# Fitting a nanobody to the helices of a DUF5133 protein

A tyrosine is the lone aromatic residue at this largely helical site on a DUF5133 domain-containing protein from Actinomycetes. Around it lie small, aliphatic and charged side chains. Every structure and binding outcome described here is computed rather than measured.

Target sequence: MLVPDPKVVRTLLTRYASLRIAQAEREKPQTAGELADVSRALCATMGASSVEEAIVKADALLTASRRAAGGDGDLSLAV

Starting nanobody: EVQLVESGGRLVRTGGSLRLSCAASGRTSSIIFMGWFRQAPGKEREVVAAIFWSDDYPWHADFVKGRFTISRDNAKNTVYLQMNSLKPEDTAVYYCAALSREGGRPPEIYWGQGTQVTVSS

The predicted pose of the binder on its target:
């Protein structure tokens, strides 16, 4: 299994947080679906069975990757 | 629990600059990232910028790239949003938010009350 790309991981975390905020502000079926989708993507990316586990693994990956970092690549992704 | 306090929003003219601050307190060691969101009248809240806690890695949305810069004061758990070349369309309430790992259960999202930025023509 390849180590996940930190840029992908950061994008997923940012989108997860954005959708959680949107859901808390105003619950909509579309937002709930998008949140479920990003949660599944986080789980698949991190090899986790829950979003809680995925986020712990993602944080650990980003912490470790700072030692190997060259990253100044902001991604132009919709949130 | 994490507390976020925003400051710095005010009225500025088109082309002006402004720096927003967000001070985090409480269990800040569990923060994964902090970011800025904005909500303009009649629009949904949108992500402006984020900074990842572990490596201070900045992320900026395309619509602000080159104009806004997120940064962090390592000593004070404070995140800044430097906003340059402001346009009337940047008028919004700006919210600071944090994603945190909490207690081995669902991640927690914290956000403040917001700070108003108004850009006049």
């Amino acid at each position: 299994m390849l180590v996940p790309d930190p840029k992908v991981v950061r994008t997923l975390l940012t989108r997860y947080a954005s959708l959680r905020i949107a859901q808390a502000e105003r619950e909509k079926p579309q937002t709930a679906g998008e949140l479920a989708d990003v949660s599944r993507a986080l789980c698949a990316t991190m090899g986790a069975s829950s979003v809680e586990e995925a986020i712990v693994k993602a944080d650990a990956l980003l912490t470790a990757s700072r030692r190997a970092a060259g990253g100044d690549g902001d991604l132009s992704l919709a949130v | 629990e994490v507390q976020l306090v925003e400051s710095g929003g005010r009225l500025v003219r088109t082309g002006g600059s402004l720096r927003l601050s967000c001070a985090a307190s409480g269990r800040t060691s569990s923060i994964i990232f902090m970011g800025w969101f904005r909500q303009a009248p009649g629009k949904e809240r949108e992500v402006v910028a984020a900074i990842f806690w572990s490596d201070d890695y900045p992320w900026h949305a395309d619509f602000v790239k080159g104009r806004f810069t997120i940064s962090r004061d390592n000593a004070k758990n404070t995140v800044y949003l430097q906003m340059n070349s402001l346009k009337p369309e940047d008028t919004a309430v700006y919210y600071c938010a944090a994603l945190s790992r909490e207690g081995g259960r669902p991640p927690e999202i914290y956000w403040g009350q917001g700070t108003q930025v108004t850009v006049s023509s």

Numbering runs sequentially along each chain, without an antibody scheme. All replacements are in the binder, and each variant is compared with the baseline, the best design up to that point.

## 1. F33K/Y57D

Does F33K/Y57D hurt binding?

Yes, predicted binding falls sharply. In the starting binder, F33 lies against target L13, T14 and A17, and Y57 against target R10. The variant cannot be placed reliably. A charge on that mostly nonpolar patch may be costly, though either replacement could be responsible.

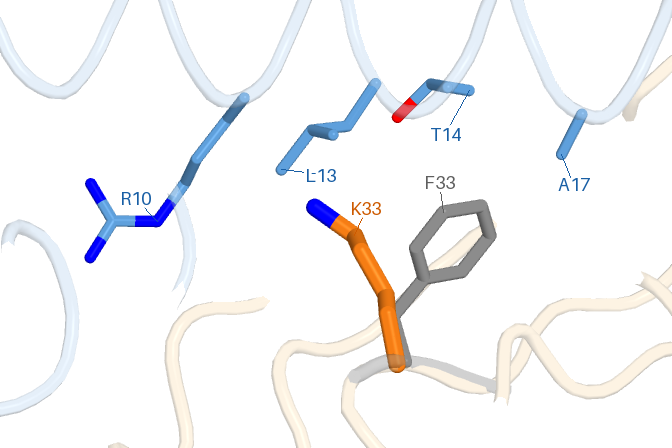
F33K laid onto the earlier design's pose, with the old side chain gray, the new one orange and target R10, L13, T14 and A17 blue. In every panel, a dashed line is a polar contact in that particular model; some don't hold up in repeat predictions, and the text doesn't count them.

## 2. D55E/L99V/P107Q

Is it true that D55E/L99V/P107Q leaves binding unaffected?

No, modelled binding drops steeply, and no dependable complex emerges. The replacements disturb three places at once: D55's salt bridge to target R10, L99's contact with target Y16, and P107's seat against target E52 and I55.

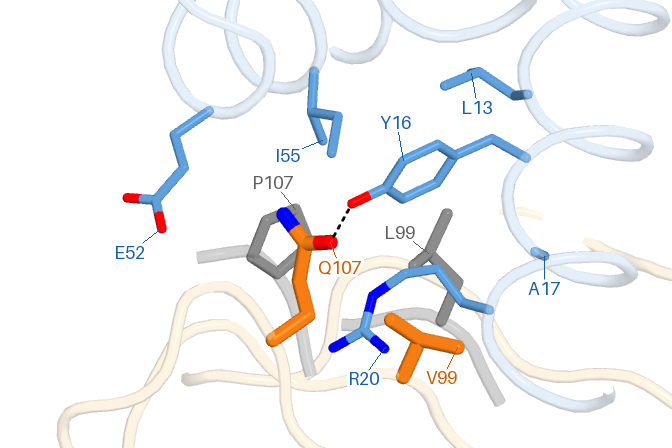
P107Q and L99V near target Y16, R20, E52 and I55.

## 3. F33L/S54A/Y57S

Would F33L/S54A/Y57S tighten or loosen the grip?

Tighten it, by prediction, and this becomes the baseline. Binder L33 retains only target L13, but A54 adds target L62 while keeping the backbone hydrogen bond to target R66. S57 gains a hydrogen bond to target R10. Smaller side chains may seat better together against the helices.

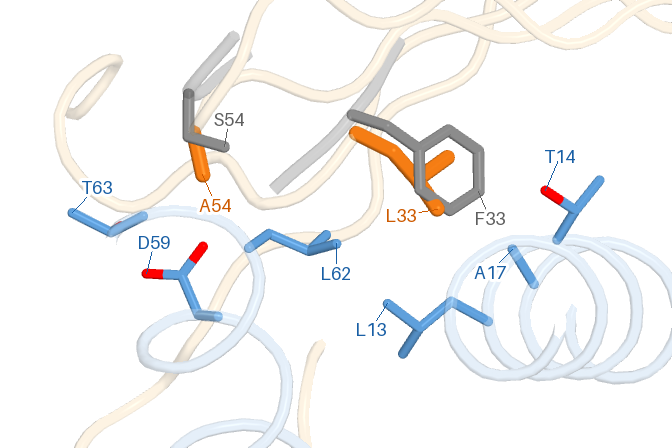
S54A and F33L beside target L13, A17, L62 and T63.

## 4. F52L/R105L

Does F52L/R105L weaken binding?

No, computed binding is essentially unchanged, and the baseline stays. Binder L52 keeps target R10 and L13 but loses L62, while binder L33 shifts to target T14 and A17. Position 105 only grazes target E52 with either side chain.

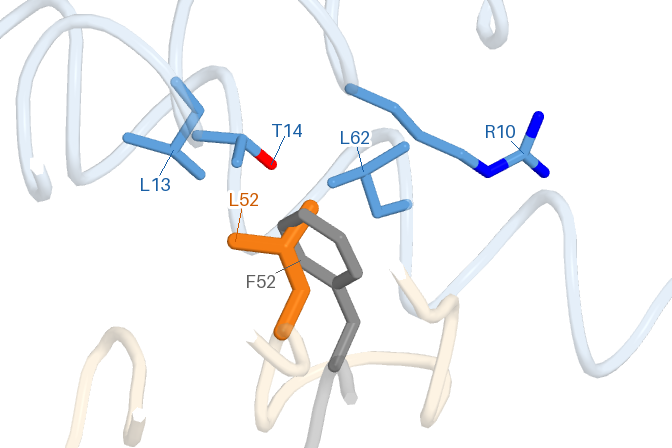
F52L among target R10, L13, T14 and L62.

## 5. L33I/F52Y

Is binding indifferent to L33I/F52Y?

No, it is predicted to be far weaker. Binder I33 still meets target L13, and Y52 still meets target R10, L13 and L62, so these contacts do not explain the loss. Isoleucine's branching or tyrosine's hydroxyl may fit poorly.

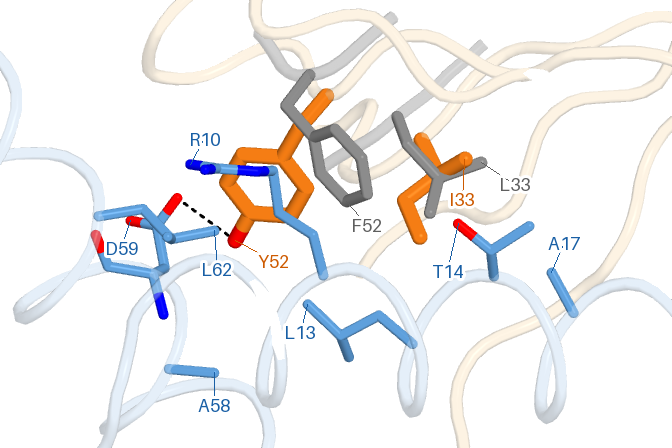
F52Y and L33I with target R10, L13, A17 and L62.

## 6. L33D/S57D

Would L33D/S57D strengthen or weaken the hold?

Weaken it greatly in the prediction, leaving no trustworthy arrangement. In the baseline, L33 touches target L13 and S57 hydrogen-bonds to target R10. Burying a carboxylate beside leucine is a plausible penalty, but neither replacement is tested alone.

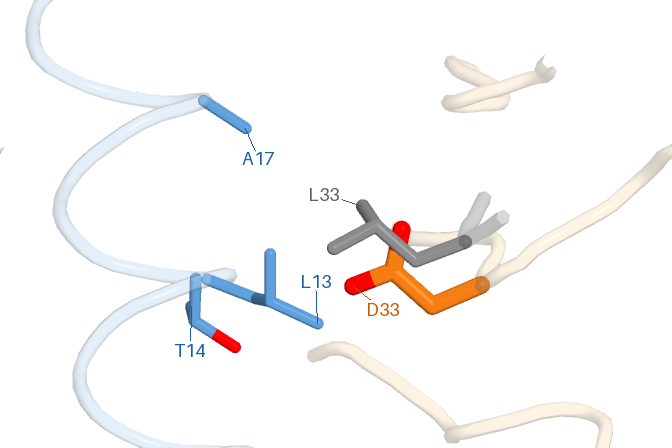
L33D beside target L13, T14 and A17.

## 7. A97G/L99F

Does A97G/L99F hurt binding?

Yes, modelled binding declines. Binder F99 adds target R20 to its contacts with target Y16 and A17, but G97 gives up a faint touch on target I21, and binder I109 loses target A17. The larger ring may displace its neighbours, or glycine may loosen the loop.

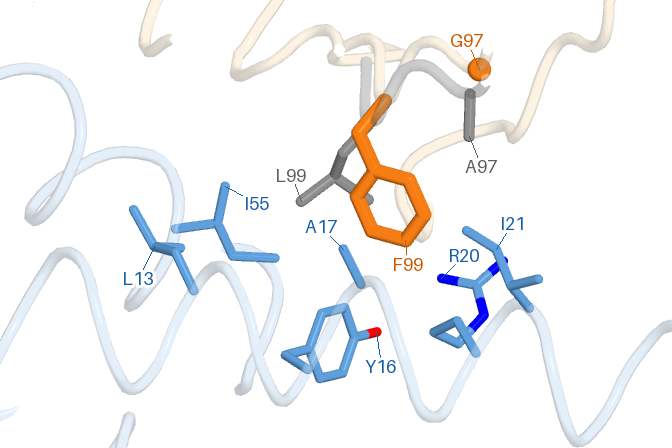
L99F and A97G near target Y16, A17, R20 and I21.

## 8. D55W/S57D

Is it true that D55W/S57D makes no difference?

No, predicted binding is much poorer, and the binder's placement becomes uncertain. Baseline residues D55 and S57 both engage target R10, through a salt bridge and a hydrogen bond respectively. Tryptophan cannot supply that bridge, and an aspartate at 57 apparently does not compensate.

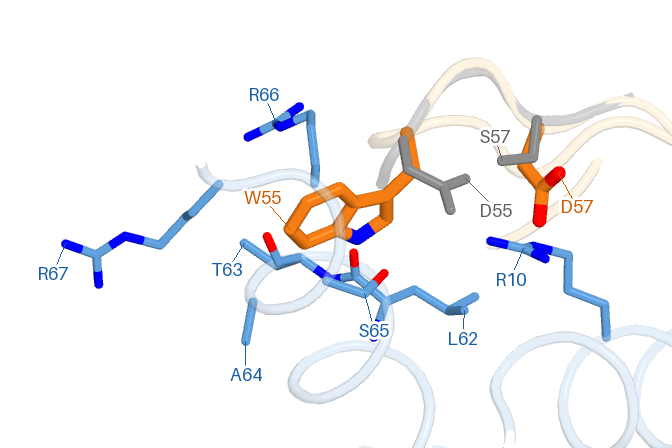
D55W and S57D laid onto the earlier design's pose, near target R10, L62 and R66.

## 9. S57E/I109V

Would S57E/I109V tighten or loosen the grip?

Likely neither, as computed, so the baseline stands. Binder E57 touches target R10 without the former hydrogen bond, and V109 keeps target R20 and I21 but loses A17. Placing an acid near an arginine does not guarantee a salt bridge.

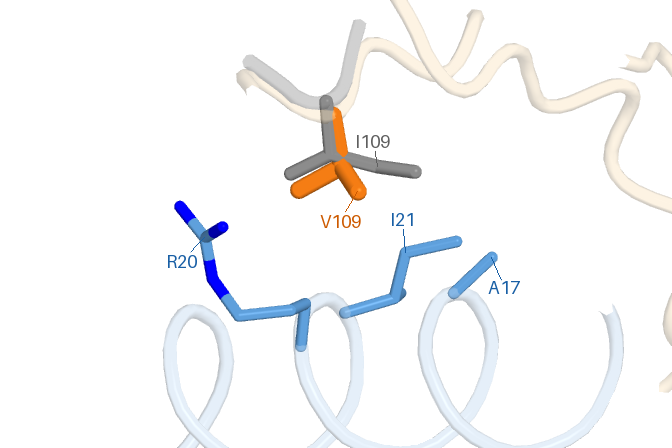
I109V beside target A17, R20 and I21.

## 10. F52L/I109V

Does F52L/I109V harm binding?

No, it is predicted to help, and both replacements carry forward. Binder L52 releases target L62, V109 now meets target I21 and A24, L33 moves to target T14 and A17, and I32 picks up target L13. Each replacement appeared earlier in a neutral variant, so the gain may depend on trimming both positions together.

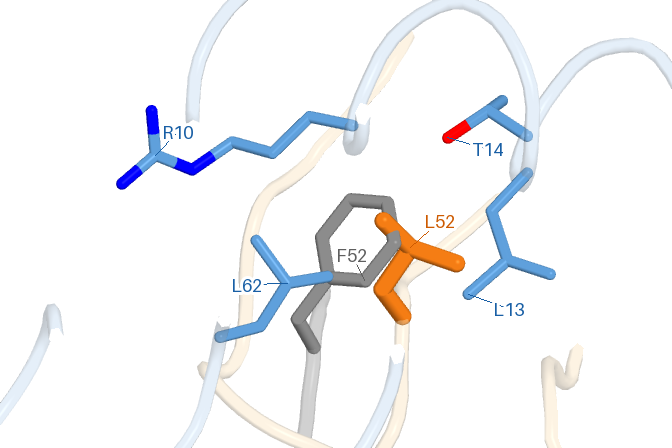
F52L with target R10, L13, T14 and L62.

## 11. L33I/L52I/A54Q

Would binding stay the same with L33I/L52I/A54Q?

No, a large drop is expected. Binder I33 keeps the same partners, but I52 loses target L13. Q54 reaches target D59 and hydrogen-bonds to target T63, while the backbone bond to target R66 disappears. The new bond may be a poor exchange for those losses.

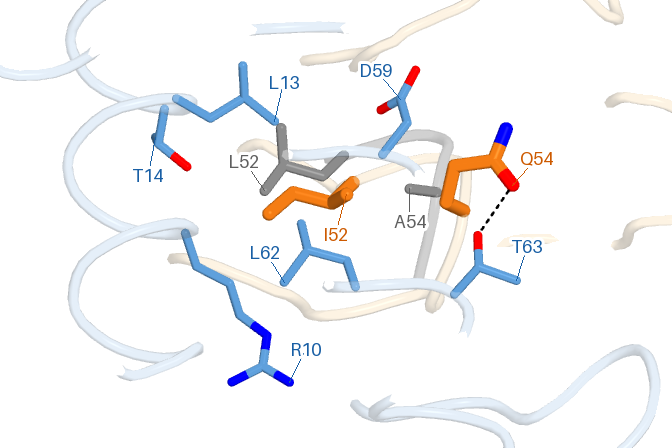
A54Q and L52I near target R10, L13, D59 and T63.

## 12. W59L/L99Y/V109M

Would W59L/L99Y/V109M firm up or relax the hold?

Relax it considerably, by prediction. All three positions keep their partners, and Y99 adds a hydrogen bond to target R20. However, binder P107 loses its backbone bond to that arginine, and binder R101 its salt bridge to target D59. Extra bulk may push CDR3 out of place.

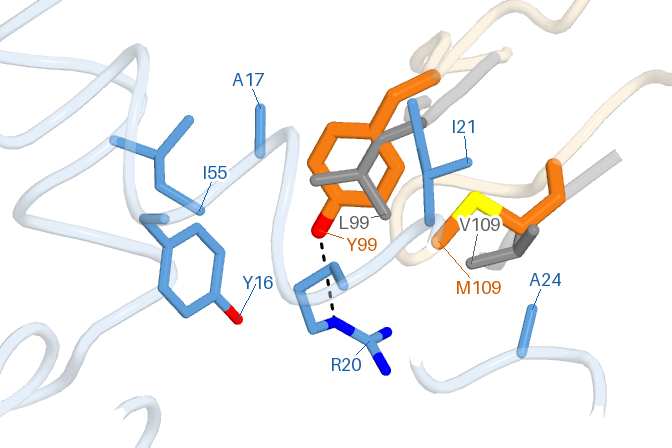
L99Y and V109M beside target Y16, R20, I21 and A24.

## 13. A50D/A97D

Does A50D/A97D hurt binding?

Yes, computed binding suffers badly. Binder D50 only brushes target T14 and S18, while D97 takes alanine's place against target I21. Neither forms a salt bridge to the target, so both probably shed water for little return. Binder A54 also loses its bond to target R66.

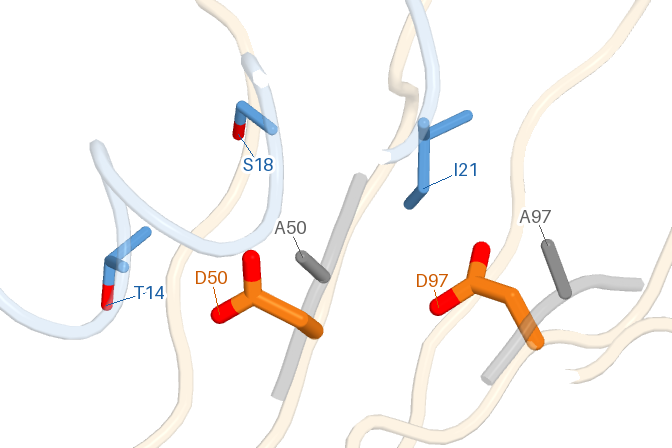
A50D and A97D near target T14, S18 and I21.

## 14. D55Q/P106K

Is it true that D55Q/P106K leaves binding intact?

No, predicted binding falls a long way. Binder Q55 keeps target L62 but loses the salt bridge to target R10, and neither it nor A54 holds target R66. K106 meets target E52 without forming a salt bridge. Removing the charge at 55 is a plausible cause, though not isolated.

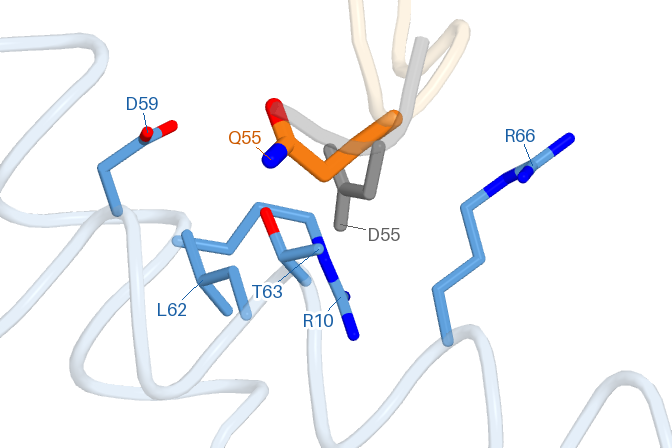
D55Q among target R10, L62 and R66.

## 15. G104L/P107D

Would G104L/P107D tighten or loosen the grip?

Tighten it, as modelled, giving a new baseline. Binder L104 reaches target E52 and E53, where glycine had no lasting contact. D107 keeps the backbone bond to target R20, adds a salt bridge to it and hydrogen-bonds to target Y16. These gains seem to outweigh binder R101's lost bridge to target D59.

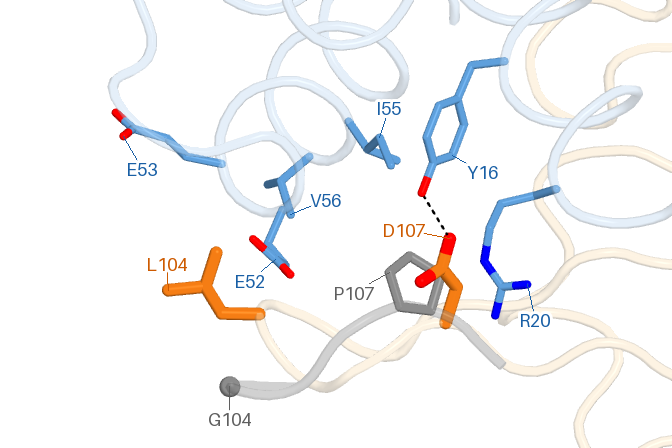
P107D and G104L with target Y16, R20, E52 and E53.

## 16. I32V/M34V

Does I32V/M34V impair binding?

No, predicted binding improves, and both replacements are kept. Binder V32 holds target L13 and I55 but leaves D59, while binder D55 regains target L62. Position 34 has no persistent target contact before or after, so any effect there is probably indirect. The contacts offer no clear explanation.

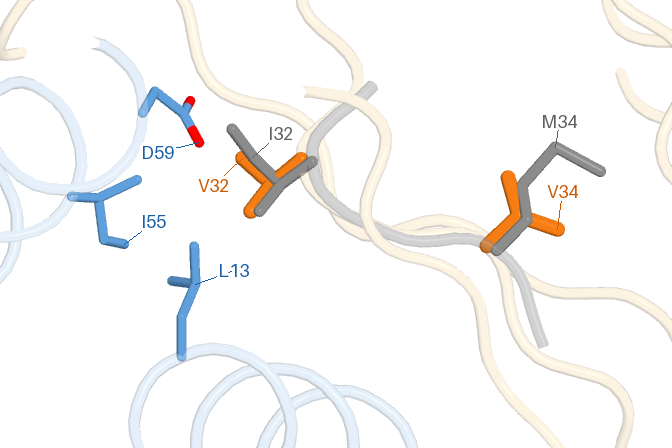
I32V and M34V with target L13, I55 and D59.

## 17. V32P/S57K

Is binding unaffected by V32P/S57K?

No, it is expected to drop heavily, and no reliable binding mode appears. Proline may distort CDR1 where V32 meets target L13 and I55. Lysine at 57 would also put a positive charge beside target R10.

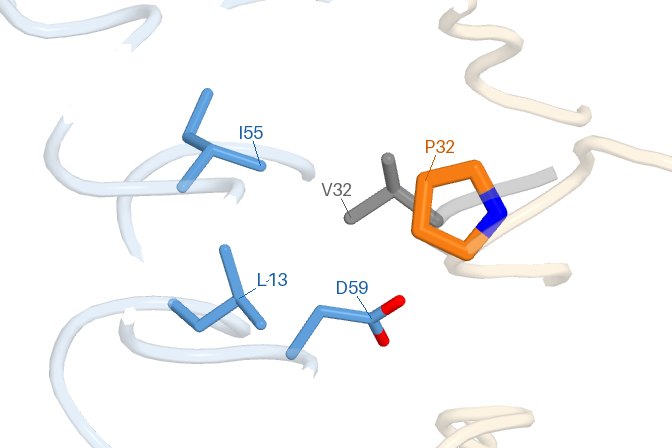
V32P near target L13, I55 and D59.

## The resulting design

Variant 16 is the best overall, carrying I32V/F33L/M34V/F52L/S54A/Y57S/G104L/P107D/I109V. Its predicted binding is far better than the starting nanobody's, and its interface is modelled with confidence.

Final sequence: EVQLVESGGRLVRTGGSLRLSCAASGRTSSIVLVGWFRQAPGKEREVVAAILWADDSPWHADFVKGRFTISRDNAKNTVYLQMNSLKPEDTAVYYCAALSREGLRPDEVYWGQGTQVTVSS

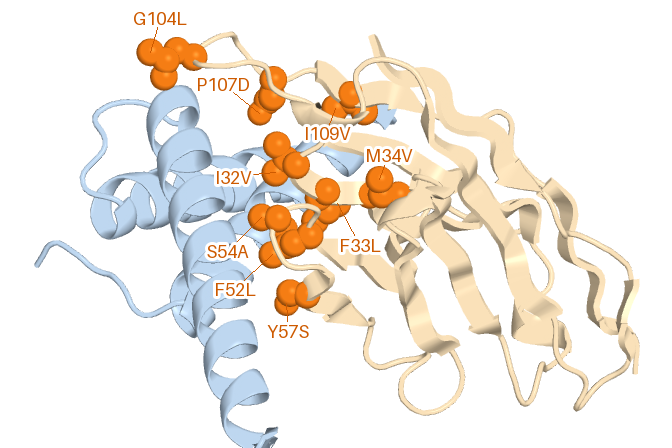
The final complex, with the target pale blue, the binder pale orange and side chains that differ from the start as orange spheres.

## What does this target want from a binder?

The predictions favor modest aliphatic side chains along target L13, T14, A17, I21 and A24, supplied by binder V32, L33, L52, A97, L99 and V109. The binder's framework contributes too, with F37 and W111 covering target I21 and E44 pairing with target K28.

Around this nonpolar strip, they favor precisely placed acids: binder D55 for target R10, and D107 for target R20 and Y16. Small residues suit binder positions 54 and 57, beside target R66 and R10, and L104 extends the interface to target E53.

They disfavor variants with charges at binder positions 33, 50 or 97, isoleucine at 33, aromatic rings at 99, proline at 32 or the loss of D55. Because every variant combines replacements, these preferences are inferred from combinations and remain uncertain for any single position.